# Designing a minibinder against a Collinsella DUF6036 protein

Our site featured a phenylalanine, its aromatic ring carried on a loop of the target, a DUF6036 domain-containing protein from Collinsella. The binder was an 80-residue miniprotein. Every structure and outcome here came from computational prediction, and real binding may differ.

The target sequence: MYKQDLEQTLLGIDEEAELEIGPRDDRPSVVLVGGGAFMLNDVTNRSVTHDIDVFEADRCLREIIARYPEVNGMAVAYCNQMPFNYEDRLIPLDIGARFIRYFTPSLEDLAVMKLYAYRPNDIVDLHSQAFVDRLDWGLLERLIFDEGEALASSPSERSYQEMVCAYSQYKKEVLG

The starting binder: GGAPVDDITSAEEAEKYIKVAEEMVKADPDNEDYRRGLAGLKKLKELKEKGIPVPEAFTPDELYDVDMMIFRVRKEKHKQ

In silico complex, binder last:
Amino acid sequence: MYKQDLEQTLLGIDEEAELEIGPRDDRPSVVLVGGGAFMLNDVTNRSVTHDIDVFEADRCLREIIARYPEVNGMAVAYCNQMPFNYEDRLIPLDIGARFIRYFTPSLEDLAVMKLYAYRPNDIVDLHSQAFVDRLDWGLLERLIFDEGEALASSPSERSYQEMVCAYSQYKKEVLG
Amino acid sequence: GGAPVDDITSAEEAEKYIKVAEEMVKADPDNEDYRRGLAGLKKLKELKEKGIPVPEAFTPDELYDVDMMIFRVRKEKHKQ
């Protein structure tokens, strides 16, 4: 999927949700993660992603979202990689949706997730110049090393130490 | 790493999460996500007592609810 395909799918969900649920002042929300979140923030050198990763969606939207095969509604399975207070740092997406509020976590929250995963496509995204130029290194280090933000949700000390090693290598390659 | 539900390997461990989740439900009784997450944790405990594999016994919706509840319980314990 190219960025335009992502936006058309998200707008299609928005239109279907408004028709099925009806207009309301309390607009439901969706939090997107993964490669789609990087593309929608214009911070990746990659031009395509496989699907749209939905980390969180208001309950009224979940059945509607499940109708779209392009959407992975189970990205919550990656929440072991998510900083606890990601909801305080949400980035609103201005894609023209009239009913659904679309968000991503901060770039720094997304970076932590990619540092845990650290697969070839994650490394490409992390090294993308538009991403590096927008990254708040002070916040990222607080998320990794501050007890309040660095991953008490981590499944193990080993997984956390592997992520810290990935961060050390990444920082050297980018800043170094 | 695997899903949060895979981190809980025993009924005893699930019970520790249930106790915190029950406090969260009491503090916010109208929160449907908390109630569904607590129900998922209780189901997880029962499955561990019976030796039944978790992924086959949960629907996608149930897995979502229990994974998110495990995350929220960890966050709650971290505040303390």

That phenylalanine was the target's F84. The binder's third helix ran past it and the neighbouring C79, M82 and Y86, while acidic residues from the second and third helices faced the target's R59 and R62. The binder's N-terminal loop reached target A77, C79 and N80. Each variant was built on, and compared with, the best design so far, which we'll call the parent.

## 1. Positions 33, 63 and 74

In this model, D to E at position 33, L to I at position 63 and R to E at position 74 appeared to leave the binder far worse at binding. In the parent, D33 had paired with target R59, L63 had grazed target M74, and R74 had hydrogen-bonded to target N80 while lying against F84. The variant could not be placed reliably. Reversing the charge at 74 was the most drastic edit, but its effect was not isolated.

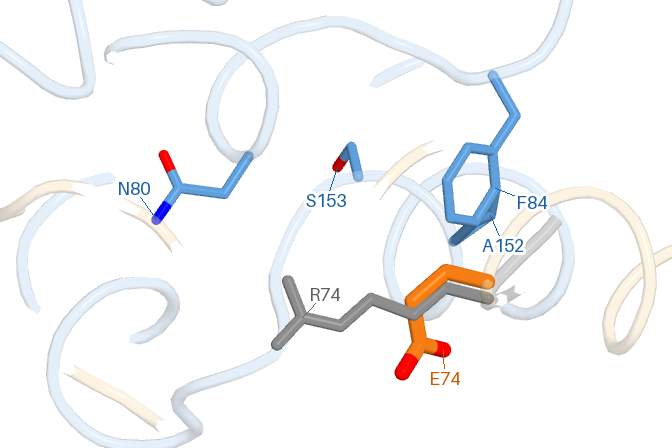
R to E at position 74 near target N80 and F84, with the old side chain gray, the new one orange and target residues blue. The close-ups each come from a single predicted structure, whose polar contacts are dashed; only those that persist from model to model count as bonds in the text.

## 2. Position 4

All told, the variant with P to L at position 4 was predicted to bind more weakly. The proline had rested against target A77 and C79; leucine met C79 and N80 instead. Binder A3 also left A77, and D7 lost its hydrogen bond to N80. Proline's rigid ring may have held this loop in position.

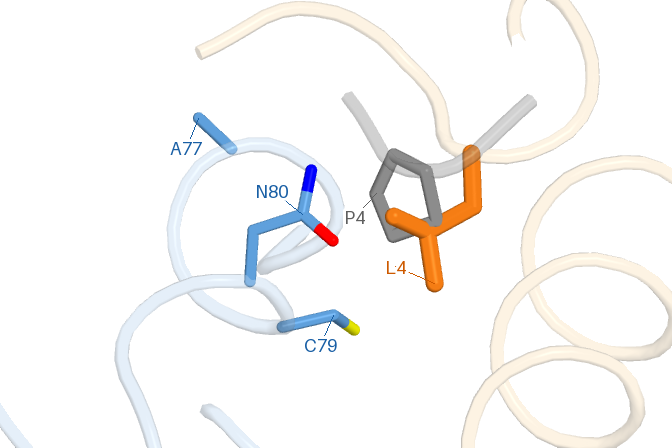
P to L at position 4, beside target A77, C79 and N80.

## 3. Position 71

Next came F to V at position 71, and predicted affinity worsened sharply. The ring, on the third helix, had nestled among target C79, M82, F84 and Y86. With valine, no trustworthy complex emerged. A short, branched side chain probably could not span that hydrophobic patch.

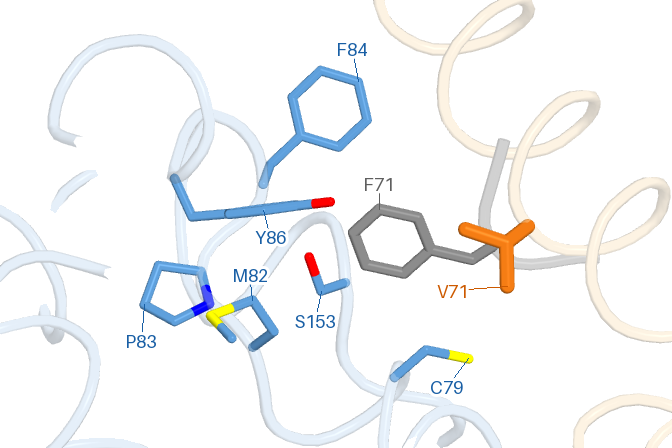
F to V at position 71, among target C79, M82, F84 and Y86.

## 4. Position 4

Relative to the parent, P to E at position 4 made the modelled interaction much weaker. The binder's placement became uncertain, so there were no new contacts to read. Like leucine, glutamate gave up proline's rigidity, and it presumably suited the nonpolar target A77 and C79 even less.

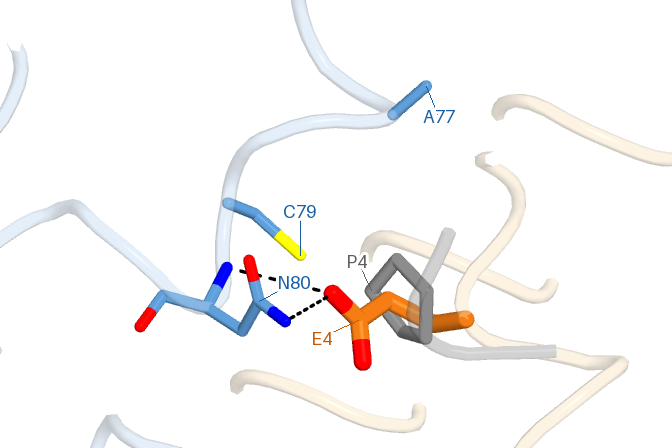
P to E at position 4, beside target A77, C79 and N80.

## 5. Position 75

For this binder, K to T at position 75 greatly hindered predicted binding. The lysine had lain along target F84 and hydrogen-bonded to both its backbone and N85. The variant found no dependable arrangement, perhaps because threonine lacked the reach to do both jobs.

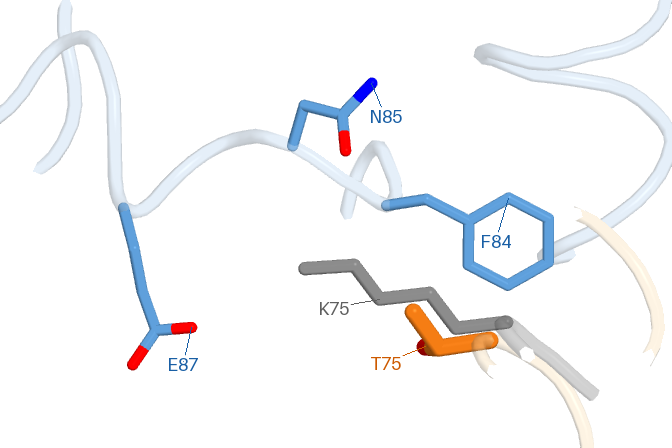
K to T at position 75, near target F84, N85 and E87.

## 6. Positions 61, 63 and 71

Within the third helix, D to E at position 61, L to F at position 63 and F to Q at position 71 together disfavored binding in the model. The salt bridge from 61 to target R62 vanished, and F63 found no lasting partner. Q71 kept target C79, met N80 and hydrogen-bonded to the S153 backbone, but left M82, F84 and Y86. The N-terminal loop also loosened. The new polar contact apparently could not offset these losses.

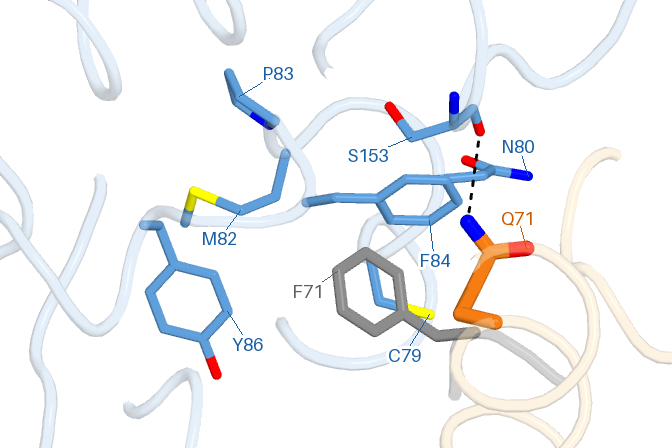
F to Q at position 71, with target C79, N80, M82, F84, Y86 and S153.

## 7. Positions 72 and 74

R to H at position 72 and R to L at position 74 appeared, in this model, to leave the binder much worse at binding. Histidine dropped the salt bridge to target E56. Leucine stayed against target F84 but had no polar group to offer N80. Either loss could have mattered.

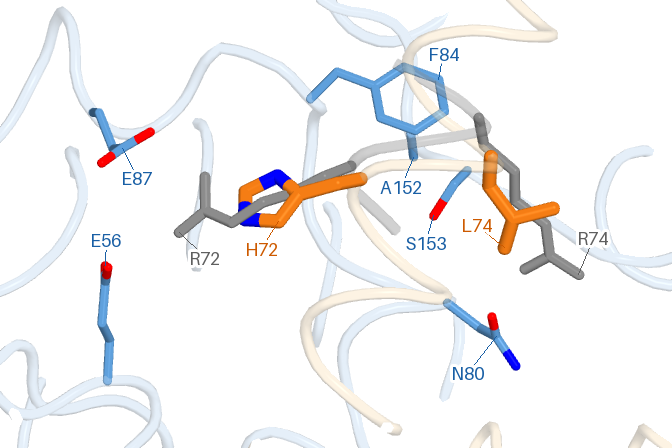
R to H at position 72 and R to L at position 74, near target E56, N80 and F84.

## 8. Positions 32, 65 and 71

All told, the variant with E to D at position 32, D to E at position 65 and F to A at position 71 was expected to bind far more weakly. No reliable pose was found. The acidic swaps kept the charges that had paired with target R59 and, for 65, R62, though with altered reach. Alanine removed the ring altogether, making it the likeliest culprit given the valine result.

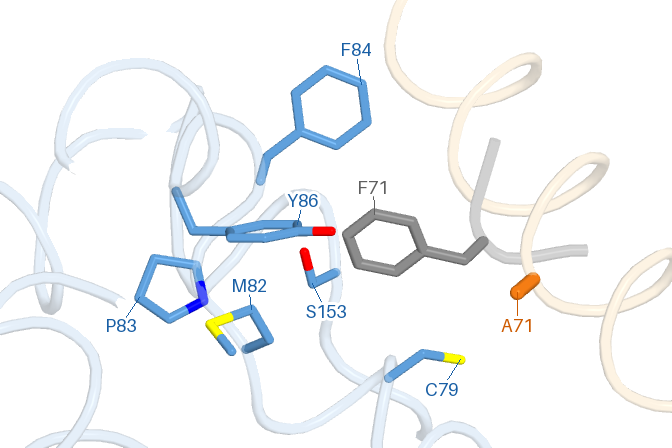
F to A at position 71, among target C79, M82, F84 and Y86.

## 9. Positions 60 and 67

We came to P to F at position 60 with D to Q at position 67, and predicted affinity improved. Proline had only skimmed target M74, whereas phenylalanine settled against G73 and M74, and binder L63 now engaged M74 too. D67 had pressed against target V76; glutamine touched that area lightly, without bringing a charge to a nonpolar surface. Binder A3 slipped from target A77. Either edit might have helped, and this variant became the parent.

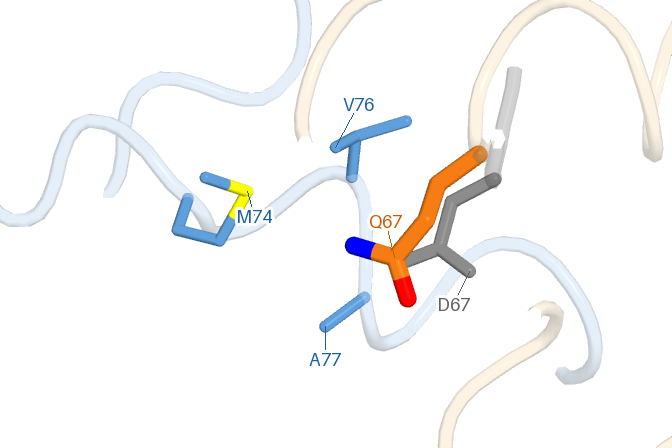
D to Q at position 67, near target M74, V76 and A77.

## 10. Position 72

Relative to the new parent, R to K at position 72 made the modelled interaction neither stronger nor weaker. Arginine had been forming salt bridges with target E56 and E87, while lysine merely brushed E87. Those bridges therefore seemed dispensable, which shifted suspicion in variant 7 toward position 74. The parent kept its arginine.

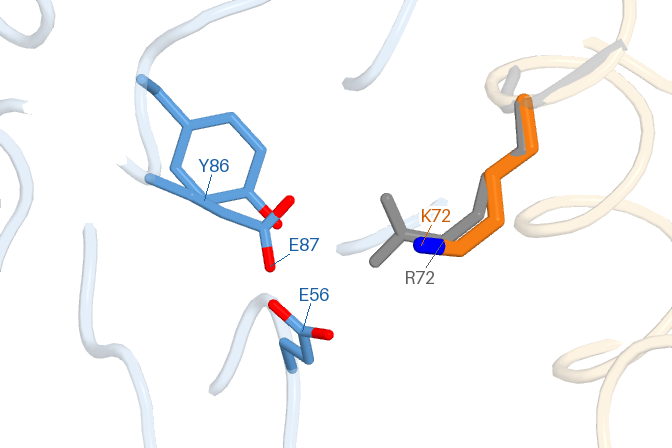
R to K at position 72, near target E56, Y86 and E87.

## 11. Positions 61 and 71

For this binder, D to G at position 61 with F to A at position 71 severely hindered predicted binding. Glycine gave up only a faint contact with target R62, though it may have loosened the helix. Alanine reached only C79 of the target's hydrophobic patch. Nearby, binder R72 lost target E87, R74 lost F84 and K75 lost its bond to N85, suggesting that the ring had also seated its neighbours.

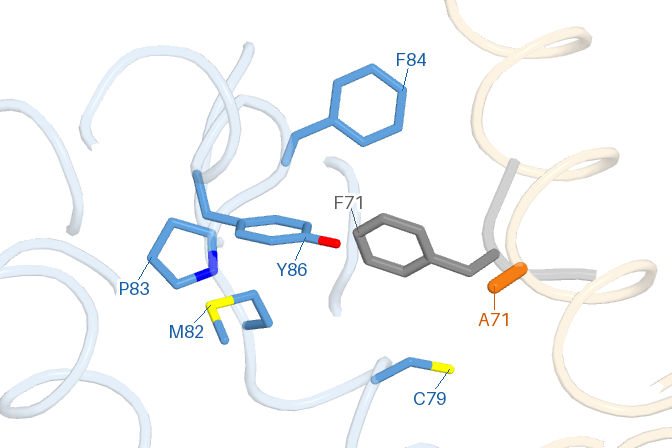
F to A at position 71, facing target C79, M82, F84 and Y86.

## 12. Positions 3, 68 and 79

A to S at position 3, M to F at position 68 and K to E at position 79 together favored binding in the model. Serine, like alanine, hardly met target A77 and N80, and E79 just reached target N85. F68 kept methionine's contacts with target E56 and V76 and added F55, while binder Q67 settled against A77. The extra aromatic packing was a plausible, unisolated cause. Although binder G2 lost its hydrogen bond to target N80 and R72 lost its salt bridges, all three edits were carried forward.

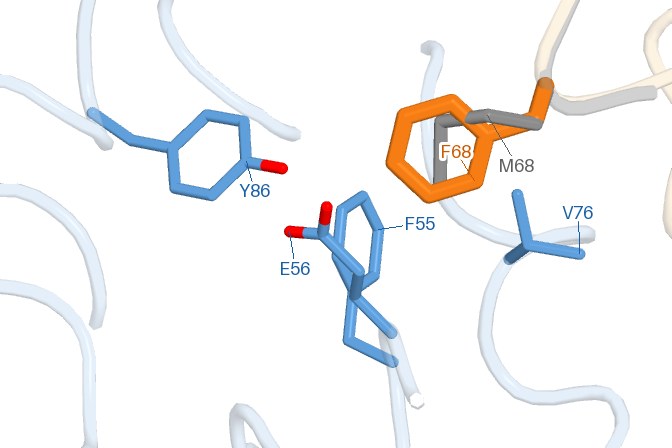
M to F at position 68, beside target F55, E56 and V76.

## 13. Position 36

In this model, R to Q at position 36 appeared to leave the binder better at binding. This second-helix arginine had sat against target R59, positive charge beside positive charge. Glutamine kept the contact without the charge, and binder E32 recovered a salt bridge to R59 that had lapsed in the parent. Relief of repulsion was the likely explanation, and this variant became the parent.

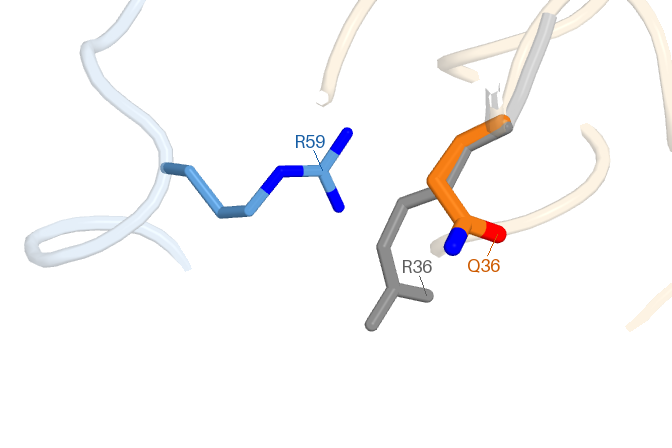
R to Q at position 36, next to target R59.

## 14. Positions 33, 64 and 74

All told, the variant with D to Q at position 33, Y to W at position 64 and R to S at position 74 was predicted to bind much more weakly. Q33 gave up the salt bridges to target R59 and R62, and binder E32 lost its bridge too. Tryptophan covered more surface but lacked tyrosine's hydrogen bond to the target A57 backbone. S74 kept target F84 but lost N80. Each edit removed a polar interaction, so we could not single one out.

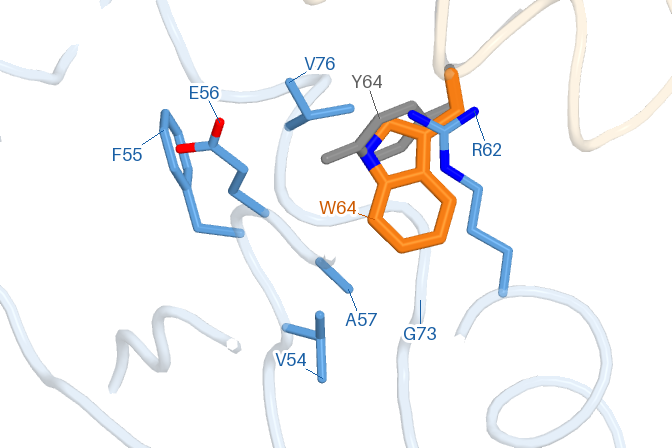
Y to W at position 64, among target E56, A57, R62 and V76.

## 15. Positions 60 and 74

Next were F to L at position 60 and R to M at position 74, and computed affinity worsened greatly. Leucine left target G73 and only grazed M74. Methionine stayed against target F84 but, like leucine and serine at 74, missed the hydrogen bond to N80. Binder K75 regained its bond to the F84 backbone, apparently too little to compensate.

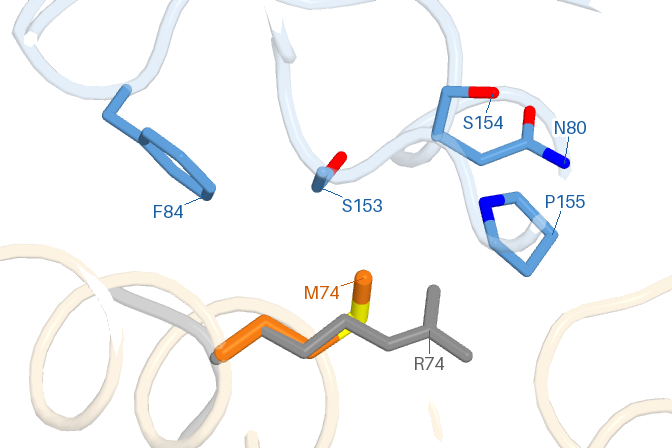
R to M at position 74, near target N80 and F84.

## 16. Positions 68 and 75

Relative to the parent, F to W at position 68 with K to N at position 75 made the predicted interaction weaker. Tryptophan hydrogen-bonded to target E56 and kept V76, but lost F55. Asparagine still touched target F84 yet no longer bonded to N85, again hinting that 75 needed length. Binder R72 recovered its salt bridges without rescuing the variant.

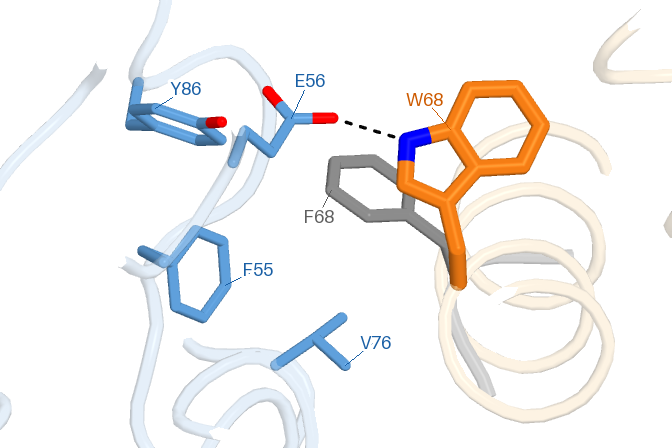
F to W at position 68, beside target F55, E56 and V76.

## 17. Positions 7 and 65

For this binder, D to E at position 7 with D to F at position 65 strongly hindered modelled binding. E7 traded the hydrogen bond to target N80 for contact with P155. F65 lay against target R62 but could not replace the salt bridges to R59 and R62. Binder Q36, Y64 and F68 also lost interactions, suggesting a wider shift that gains at R72 and K75 did not repay.

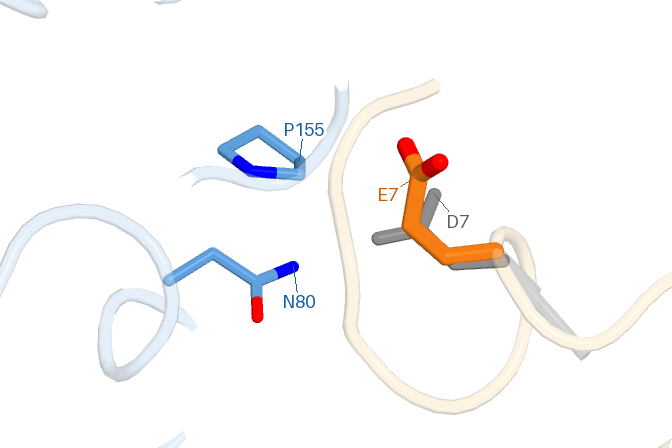
D to E at position 7, near target N80 and P155.

## 18. Position 71

Within the binding region, F to L at position 71 heavily disfavored binding in the model. Leucine retained target C79 and F84 but lost M82 and Y86. Even a sizeable hydrophobic side chain fell short, so the patch seemed to need the breadth of an aromatic ring.

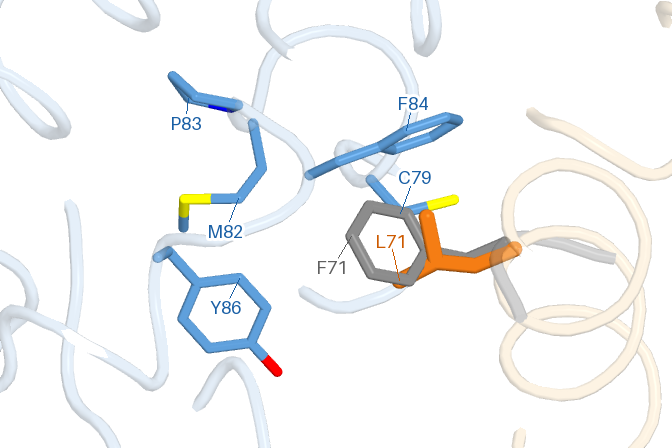
F to L at position 71, among target C79, M82, F84 and Y86.

## What the predictions favored

The best design overall was variant 13, predicted to bind far better than the start. It carried S3, Q36, F60, Q67, F68 and E79.

Its sequence: GGSPVDDITSAEEAEKYIKVAEEMVKADPDNEDYRQGLAGLKKLKELKEKGIPVPEAFTFDELYDVQFMIFRVRKEKHEQ

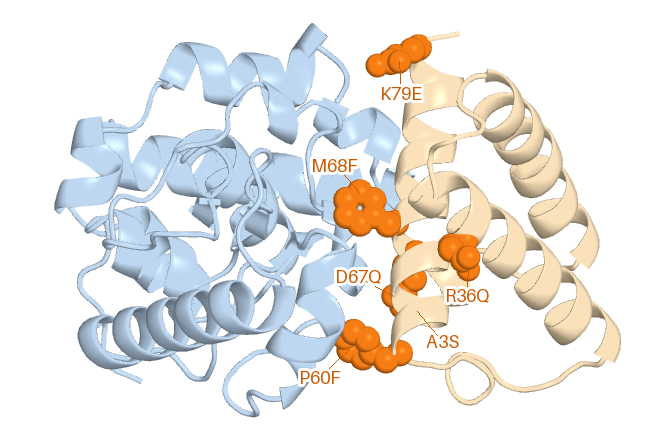
The whole final complex, with the target pale blue, the binder pale orange and side chains that differ from the start as orange spheres.

Above all, the predictions favored phenylalanine at binder position 71, spanning target C79, M82, F84 and Y86; every smaller or polar replacement fared worse. Beside it, they favored long side chains with polar tips: K75, lying along target F84 and bonding to N85, and R74, touching F84 and bonding to N80. In the N-terminal loop, they preferred proline at 4, against target A77 and C79.

Around target R59 and R62, the predictions favored acids at binder positions 32, 33 and 65, and neutral glutamine at 36. The better designs also had F60 against target G73 and M74, Q67 by V76 and A77, F68 reaching F55, Y64 bonding to the A57 backbone and D7 bonding to N80. These preferences, like those for the acids and R74, rested on combined edits and were less certain.

The things to avoid, by these predictions, were a positive charge beside target R59, a shorter side chain at binder position 75, anything less than the full ring at 71, and swaps that sacrificed the polar contacts with target R59, R62 and N80.